The starting design was a helical minibinder of 88 residues, which sat with its third and fourth helices against the loops and strands of a DUF1540 domain-containing protein from Bacillota.

Target sequence: MMQCIVVHYMANIVCSVTNCYFNKREGCTAPALNVEGEKAEESRFTCCDTFIEQKPGVRSSVHEPKADTHIQCKAVKCTYNDSEICGASRIVVNGKNAQHPEETCCSTFKD

Starting binder sequence: NLIPLSPEEIAAVGEQMLQYLVNGRDSDAVELAMKYGRVLSAEDFLDLALLFKTAVYRYERENGPSDLRRRSRPAAEEIVRRYREANQ

Modelled complex:
Amino acid sequence: MMQCIVVHYMANIVCSVTNCYFNKREGCTAPALNVEGEKAEESRFTCCDTFIEQKPGVRSSVHEPKADTHIQCKAVKCTYNDSEICGASRIVVNGKNAQHPEETCCSTFKD
Amino acid sequence: NLIPLSPEEIAAVGEQMLQYLVNGRDSDAVELAMKYGRVLSAEDFLDLALLFKTAVYRYERENGPSDLRRRSRPAAEEIVRRYREANQ
Repeated sequence: MMQCIVVHYMANIVCSVTNCYFNKREGCTAPALNVEGEKAEESRFTCCDTFIEQKPGVRSSVHEPKADTHIQCKAVKCTYNDSEICGASRIVVNGKNAQHPEETCCSTFKD
Repeated sequence: NLIPLSPEEIAAVGEQMLQYLVNGRDSDAVELAMKYGRVLSAEDFLDLALLFKTAVYRYERENGPSDLRRRSRPAAEEIVRRYREANQ
């Protein structure tokens, strides 16, 4: 038993939630993403729990969107879910004008 | 005066907040966050909220279901609310 090879799932994030603090040019600057949806059987019952509503004029411009992001996801019924880590190569997050995480969703969800 | 913390130092504060929750000391987690909220930049303070929540997700992934995600939301949301109020 020499070693456990840790496989990191990393996904590109395309996000239409442009009023999120972490959104820059429809990419995500967050160091990791957390997605809710333990019981989700459809995209609309998932949500991005990382979402923070951006106030006008308070957007950080110093961080660039990540090419790949580690995504922790509770939506275990999704075919891309592997032990609460997202294995998709790209996800799409929607929720135009969301004021709360629950108004966002992972549109890539597939059961 | 603002205190600059490295990403690693901010993550360590988030881990300490997680340990408070694990030990049933939810108010101590909030108090710790508020202490740093007085001295962190706006960006670092919001990063603390994110890293704290991320640590809770990791803990549940590694240790199984718990109520920690639910219990962590008041502290994380209070951080964001106070940040928004302070910057109006």

No affinities or structures were measured; every pose and outcome described here is a computed prediction.

On helix 3, binder L46 and L50 lay against target Y21 and F22, respectively, while binder K53, T54 and Y57 made polar contacts around target N34, E36, D49 and Q72. Helix 4 reached target E36 and E38 through R69, and target I52, V58 and K55 through V80, Y83 and R84. All mutations were made in the binder, each time on the best design so far.

The first design carried L46V/T54L. L46 had rested on target Y21, and T54 had hydrogen-bonded to target N34 and, through its backbone, to target Q72. If tested, the pair was expected to come out far behind the starting design. No reliable pose was obtained. Shortening the leucine or removing the threonine hydroxyl could each have been responsible.

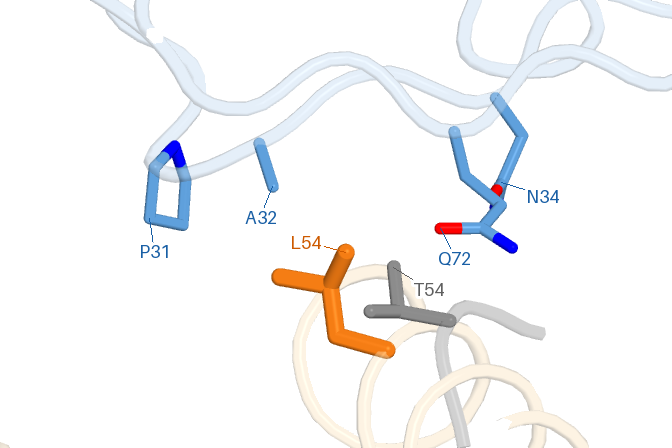
T54L near target P31, A32, N34 and Q72, with the old side chain in gray, the new one in orange and target residues in blue. Each close-up shows one of several predicted models, with close polar atoms joined by dashes; only those that persist from model to model count as bonds in the text.

R69K/R73I replaced two arginines on helix 4. R69 had formed salt bridges with target E36 and E38, whereas R73 had only grazed target E36. The predicted consequence for complex formation was a large loss. The binder could not be placed with confidence, possibly because the shorter lysine could not span both carboxylates, although neither mutation was examined alone.

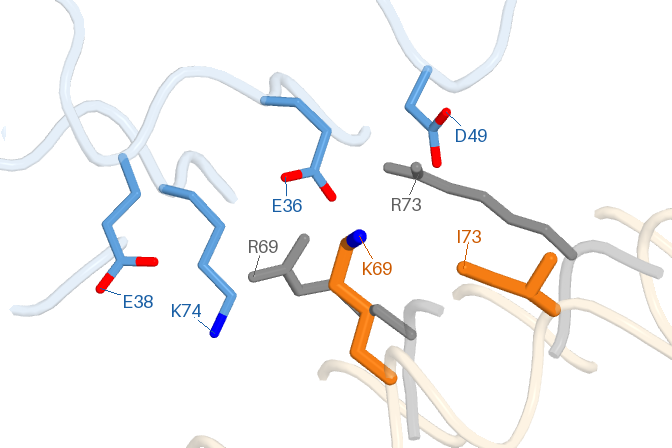
R69K and R73I beside target E36, E38, D49 and K74.

R73K/Y83Q altered the arginine at the edge of target E36 and the tyrosine that lay on target V58. Predicted binding went down sharply, and no dependable pose emerged. Since lysine preserved the charge at position 73, losing the aromatic ring against a hydrophobic valine seemed the likelier cause.

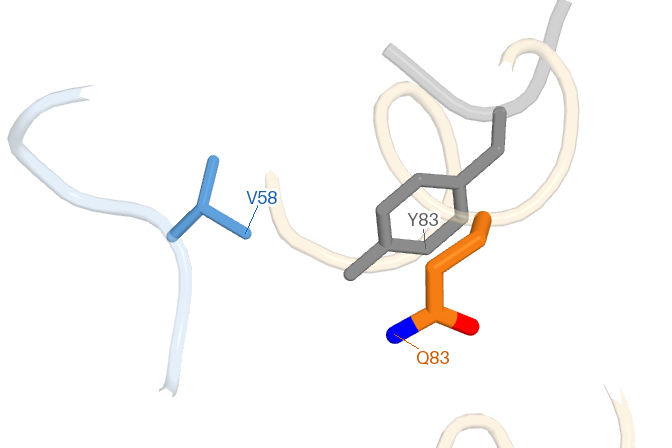
Y83Q opposite target V58.

V39I/Y57I paired a helix 2 position that had no persistent target contact with a central one on helix 3. Y57 had lain against target N34, Q72 and K74 and hydrogen-bonded to target E36 and D49. In a test, this design was expected to fall far behind the start. Its placement was uncertain. Isoleucine lacks both the ring and the hydroxyl of tyrosine, a plausible explanation, though V39I may have contributed.

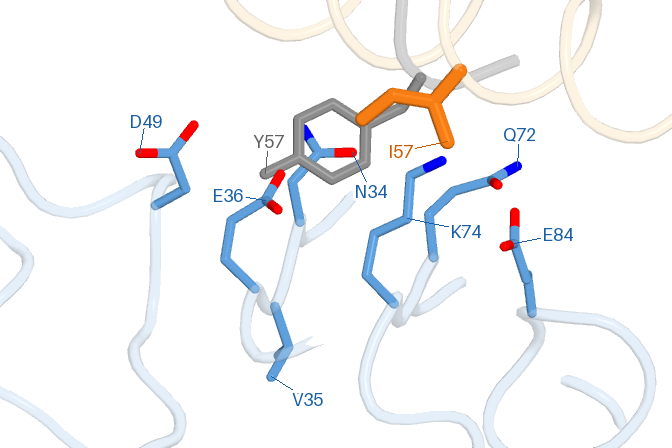
Y57I among target N34, E36, D49, Q72 and K74.

K53R/R73E changed the lysine that bound both the carboxylate and the backbone of target D49, along with the arginine near target E36. The computed effect on complex formation was a large loss, with no convincing pose. A glutamate at position 73 may have been repelled by this acidic part of the target, but the pair did not isolate that effect.

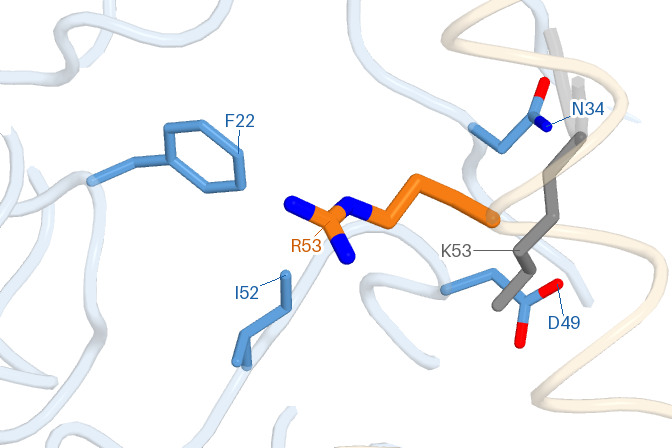
K53R with target F22, N34, D49 and I52.

R84Y was made near the end of helix 4, where the arginine had leaned on target K55. Predicted binding went up, and this became the best design so far. Y84 kept that contact and added a hydrogen bond to the backbone of target E53. The new bond probably helped, as may the removal of a positive charge from beside a lysine.

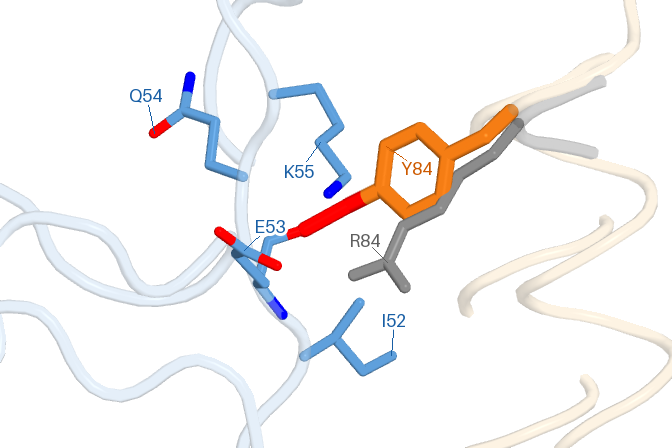
R84Y alongside target I52, E53, Q54 and K55.

E43T/L50V was added to the design carrying Y84. E43 had touched target V62, and L50 had sat among target F22, A30, P31 and T50. If tested, it was expected to come out far ahead, and both mutations were retained. T43 hydrogen-bonded to target Y21 and met target V62 and H63, while V50 kept all the leucine's partners except target A30. Binder D47 and L51 now reached target P31, and D47 also bonded to target H63. The smaller side chains may have let helix 3 settle closer, although their separate shares were unknown.

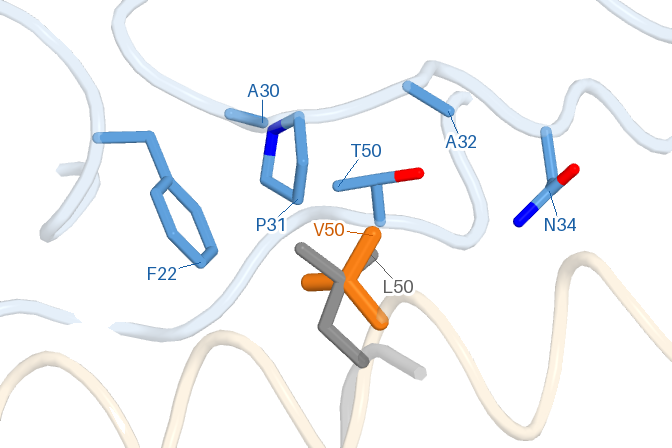
L50V among target F22, A30, P31 and T50.

L46Y was then made at the leucine resting on target Y21. The modelled consequence was a large loss relative to the best design so far, and the binder had no well-defined pose. As this was the only mutation, the site probably could not accommodate a larger, rigid ring with a polar tip.

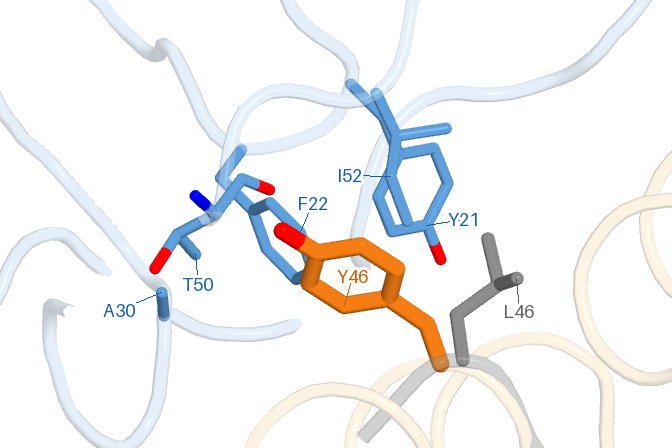
L46Y superimposed on the earlier design's pose, with target Y21, F22, A30, T50 and I52.

In R58Y/V80F, the arginine had made a backbone hydrogen bond to target Q72 and the valine had contacted target I52. Predicted binding dropped steeply. Y58 only brushed target Q72, while F80 still met target I52. Binder T54 also lost its bond to target Q72, and Y57 its packing against target E36 and D49. One or both new rings may have displaced helix 3 from this polar patch.

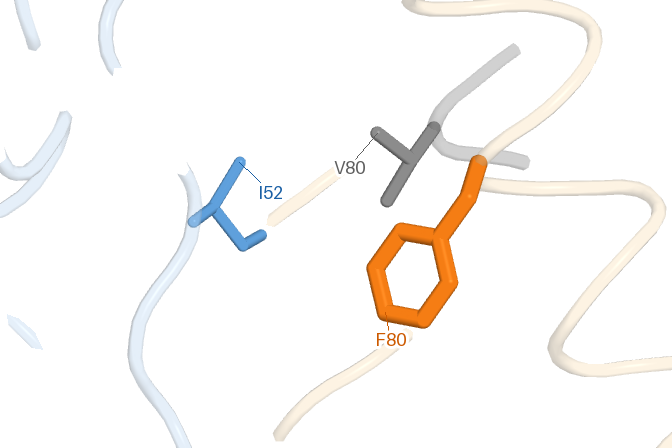
V80F facing target I52.

T54S removed a methyl group from the threonine that touched target A32 and hydrogen-bonded to target N34 and Q72. In a test, it was expected to finish about level with the best design so far, and it was not adopted. Serine kept both bonds and gave up the contact with target A32, suggesting that the methyl group contributed little.

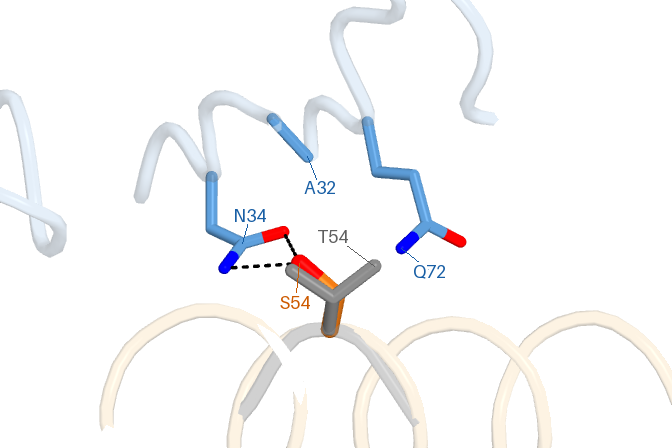
T54S near target A32, N34 and Q72.

V50I/V56I enlarged two helix 3 valines. V50 had nestled against target F22, P31 and T50, and V56 had made no lasting target contact. The predicted result for complex formation was a large loss. I50 had the same partners, I56 stayed off the interface, and packing against target D49 passed from binder Y57 to K53. These small shifts did not explain so large a loss, though crowding at position 50 would fit the earlier gain when leucine gave way to valine.

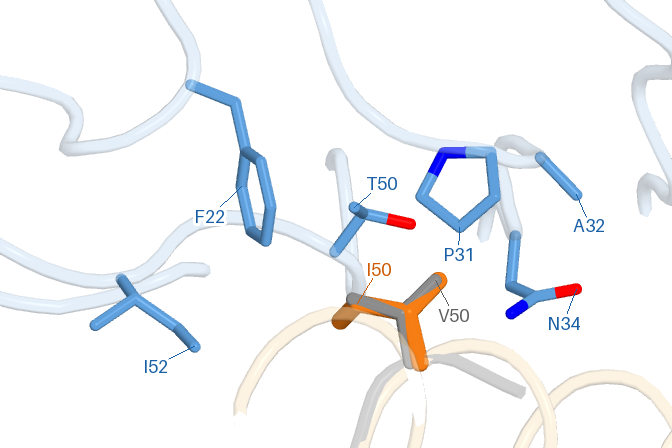
V50I surrounded by target F22, P31, A32 and T50.

T43D/A49V changed the threonine that contacted target Y21, V62 and H63, and an alanine with no consistent partner. Predicted binding rose, and both mutations were carried forward. D43 hydrogen-bonded to target Y21, S60 and S61, and V49 reached target I52. Binder L46 gained target F22, Y84 gained target I52, and R73 formed a salt bridge with target D49. Some contacts lapsed, including the salt bridge from binder E60 to target K74. The gain could have come from the new polar network, the added hydrophobic packing, or both.

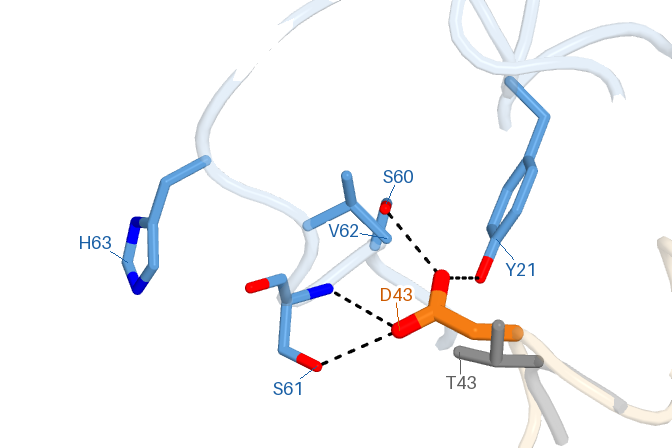
T43D beside target Y21, S60, S61, V62 and H63.

D47G/R73S trimmed an aspartate lying on target P31 and an arginine now paired with target D49 and E102. If tested, it was expected to roughly match the best design so far, which stayed unchanged. G47 and S73 made only glancing contacts, binder V49 left target I52, and K53 lost its bond to the backbone of target D49. These interactions therefore appeared dispensable in this setting.

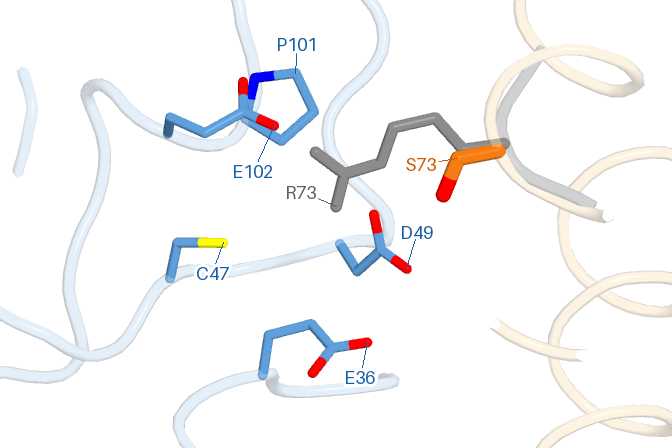
R73S with target E36, D49, P101 and E102.

R73H/N87L replaced the same arginine, together with an asparagine that had skimmed target G57 and V58. The computed consequence was no appreciable difference, and neither mutation was kept. H73 hydrogen-bonded to target E36 and D49, L87 settled on target V58, and binder E60 regained its salt bridge. These additions may only have offset the loss of the arginine's salt bridges and of some packing by binder D43 and T54.

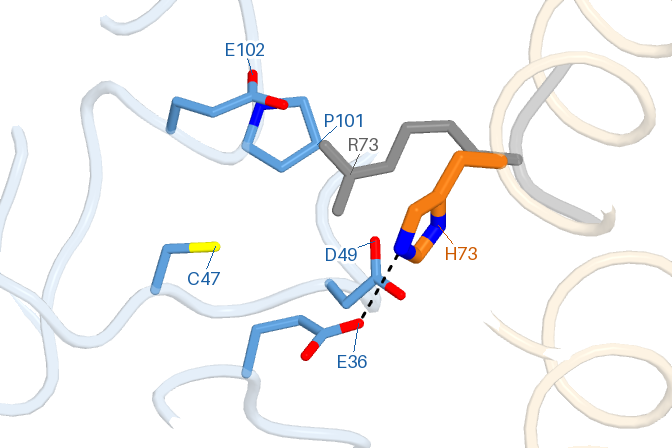
R73H near target E36, D49, P101 and E102.

K53R was next made alone, at the lysine that held the side chain and backbone of target D49. Predicted binding stayed about where it was, and lysine was retained. R53 preserved the salt bridge without the backbone bond, while binder R73 lost its own bridge to that aspartate. Either cation seemed to serve, which pointed to R73E in the earlier K53R/R73E loss, although the background had since changed.

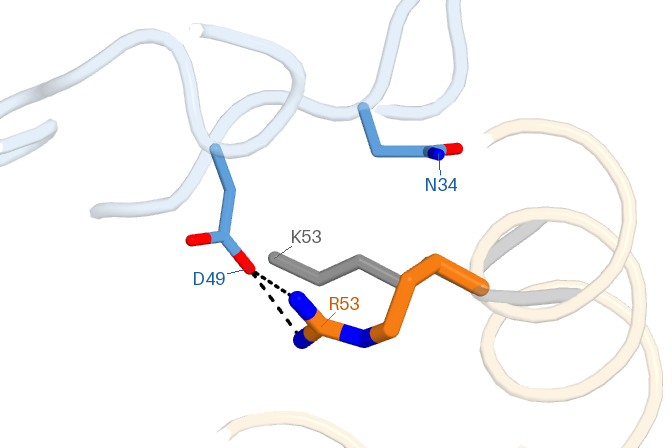
K53R next to target N34 and D49.

D47F put an aromatic ring where aspartate had rested on target P31. In a test, it was expected to come out about level with the best design so far, and it was not taken forward. F47 contacted target F22, P31 and H63, but binder D43 lost its hold on target S60 and its backbone bond to target Y21. The extra packing may have been paid for in neighbouring hydrogen bonds.

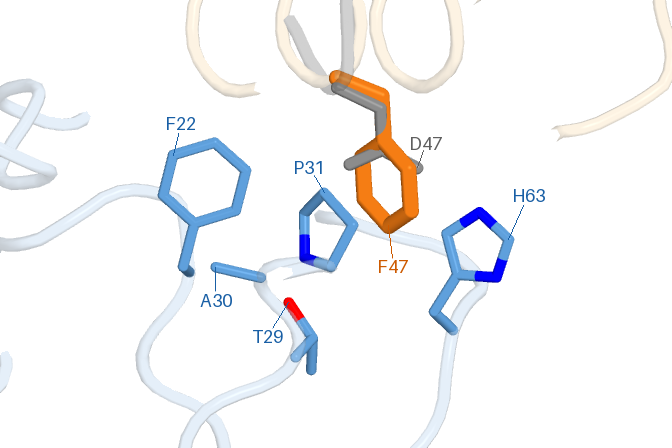
D47F among target F22, P31 and H63.

K53L/E60G removed the lysine paired with target D49 and a glutamate that by then scarcely reached target K74. The predicted effect on complex formation was a large loss, and no trustworthy pose was found. Leucine cannot form the salt bridge that lysine and arginine had both supplied, and glycine may also have destabilized helix 3.

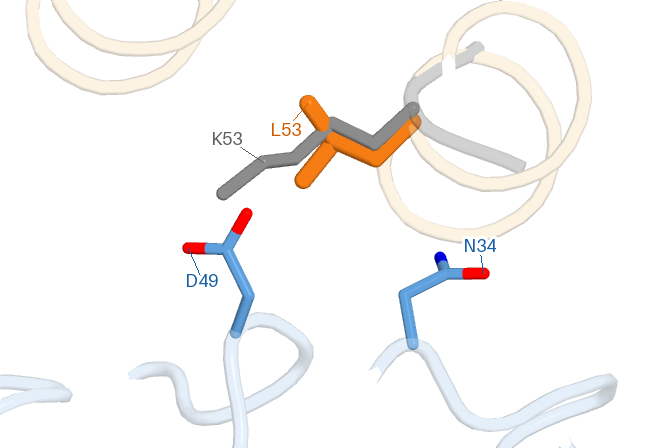
K53L overlaid on the earlier design's pose, with target N34 and D49.

D43N/T54S altered the aspartate bonded to target Y21, S60 and S61 and the threonine bonded to target N34 and Q72. Predicted binding held roughly steady, and the pair was not kept. N43 hydrogen-bonded to target S61, H63 and the backbone of V62, and S54 again preserved the threonine's bonds. Position 43 thus seemed to depend more on a short hydrogen-bonding side chain than on negative charge.

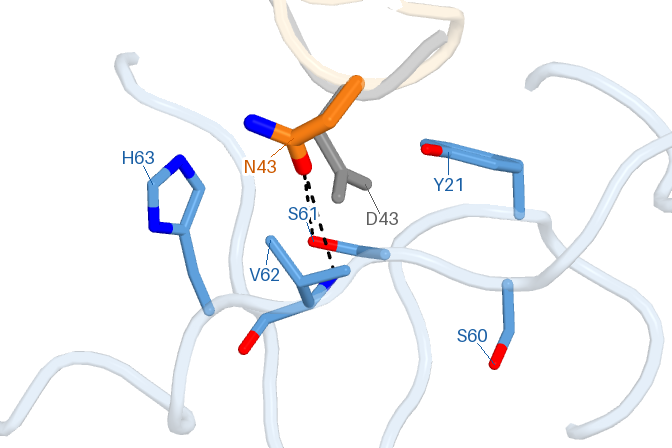
D43N alongside target Y21, S60, S61, V62 and H63.

The best design overall differed from the start by E43D/A49V/L50V/R84Y. It was predicted to bind far better than the starting design, and its interface was modelled with confidence.

Final binder sequence: NLIPLSPEEIAAVGEQMLQYLVNGRDSDAVELAMKYGRVLSADDFLDLVVLFKTAVYRYERENGPSDLRRRSRPAAEEIVRRYYEANQ

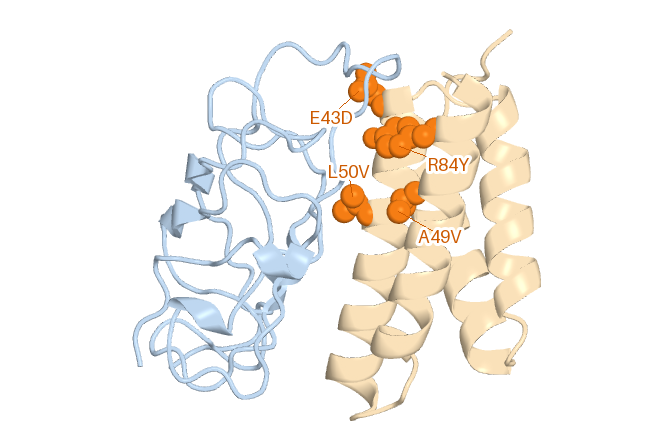
The whole final complex, with the target in pale blue, the binder in pale orange and the side chains that differ from the start as orange spheres.

The predictions favored a binder whose helix 3 met the hydrophobic patch at target Y21, F22 and P31 with aliphatic side chains of modest size: leucine at 46 and valine at 50. Beside these, they favored a short polar residue at binder position 43, aspartate or asparagine, to bond with the target loop from S60 to H63. The polar patch around target N34, E36, E38, D49 and Q72 was served by a positive charge at binder position 53, a small hydroxyl side chain at 54, tyrosine at 57 and arginine at 69. Against the target loop from I52 to V58, the preferred binder had valine at 49 and 80 and tyrosine at 83 and 84, with R84Y the only gain traced to a single mutation. Binder positions 47 and 73 accepted quite different residues without predicted benefit.

The predictions argued most directly against tyrosine at binder position 46. On the less certain evidence of paired mutations, they also disfavored added bulk at 50, aromatic rings at 58 or 80, aliphatic replacements at 53, 54 or 57, shorter side chains at 46, 69 or 83, and a negative charge at 73 facing the target's acidic surface.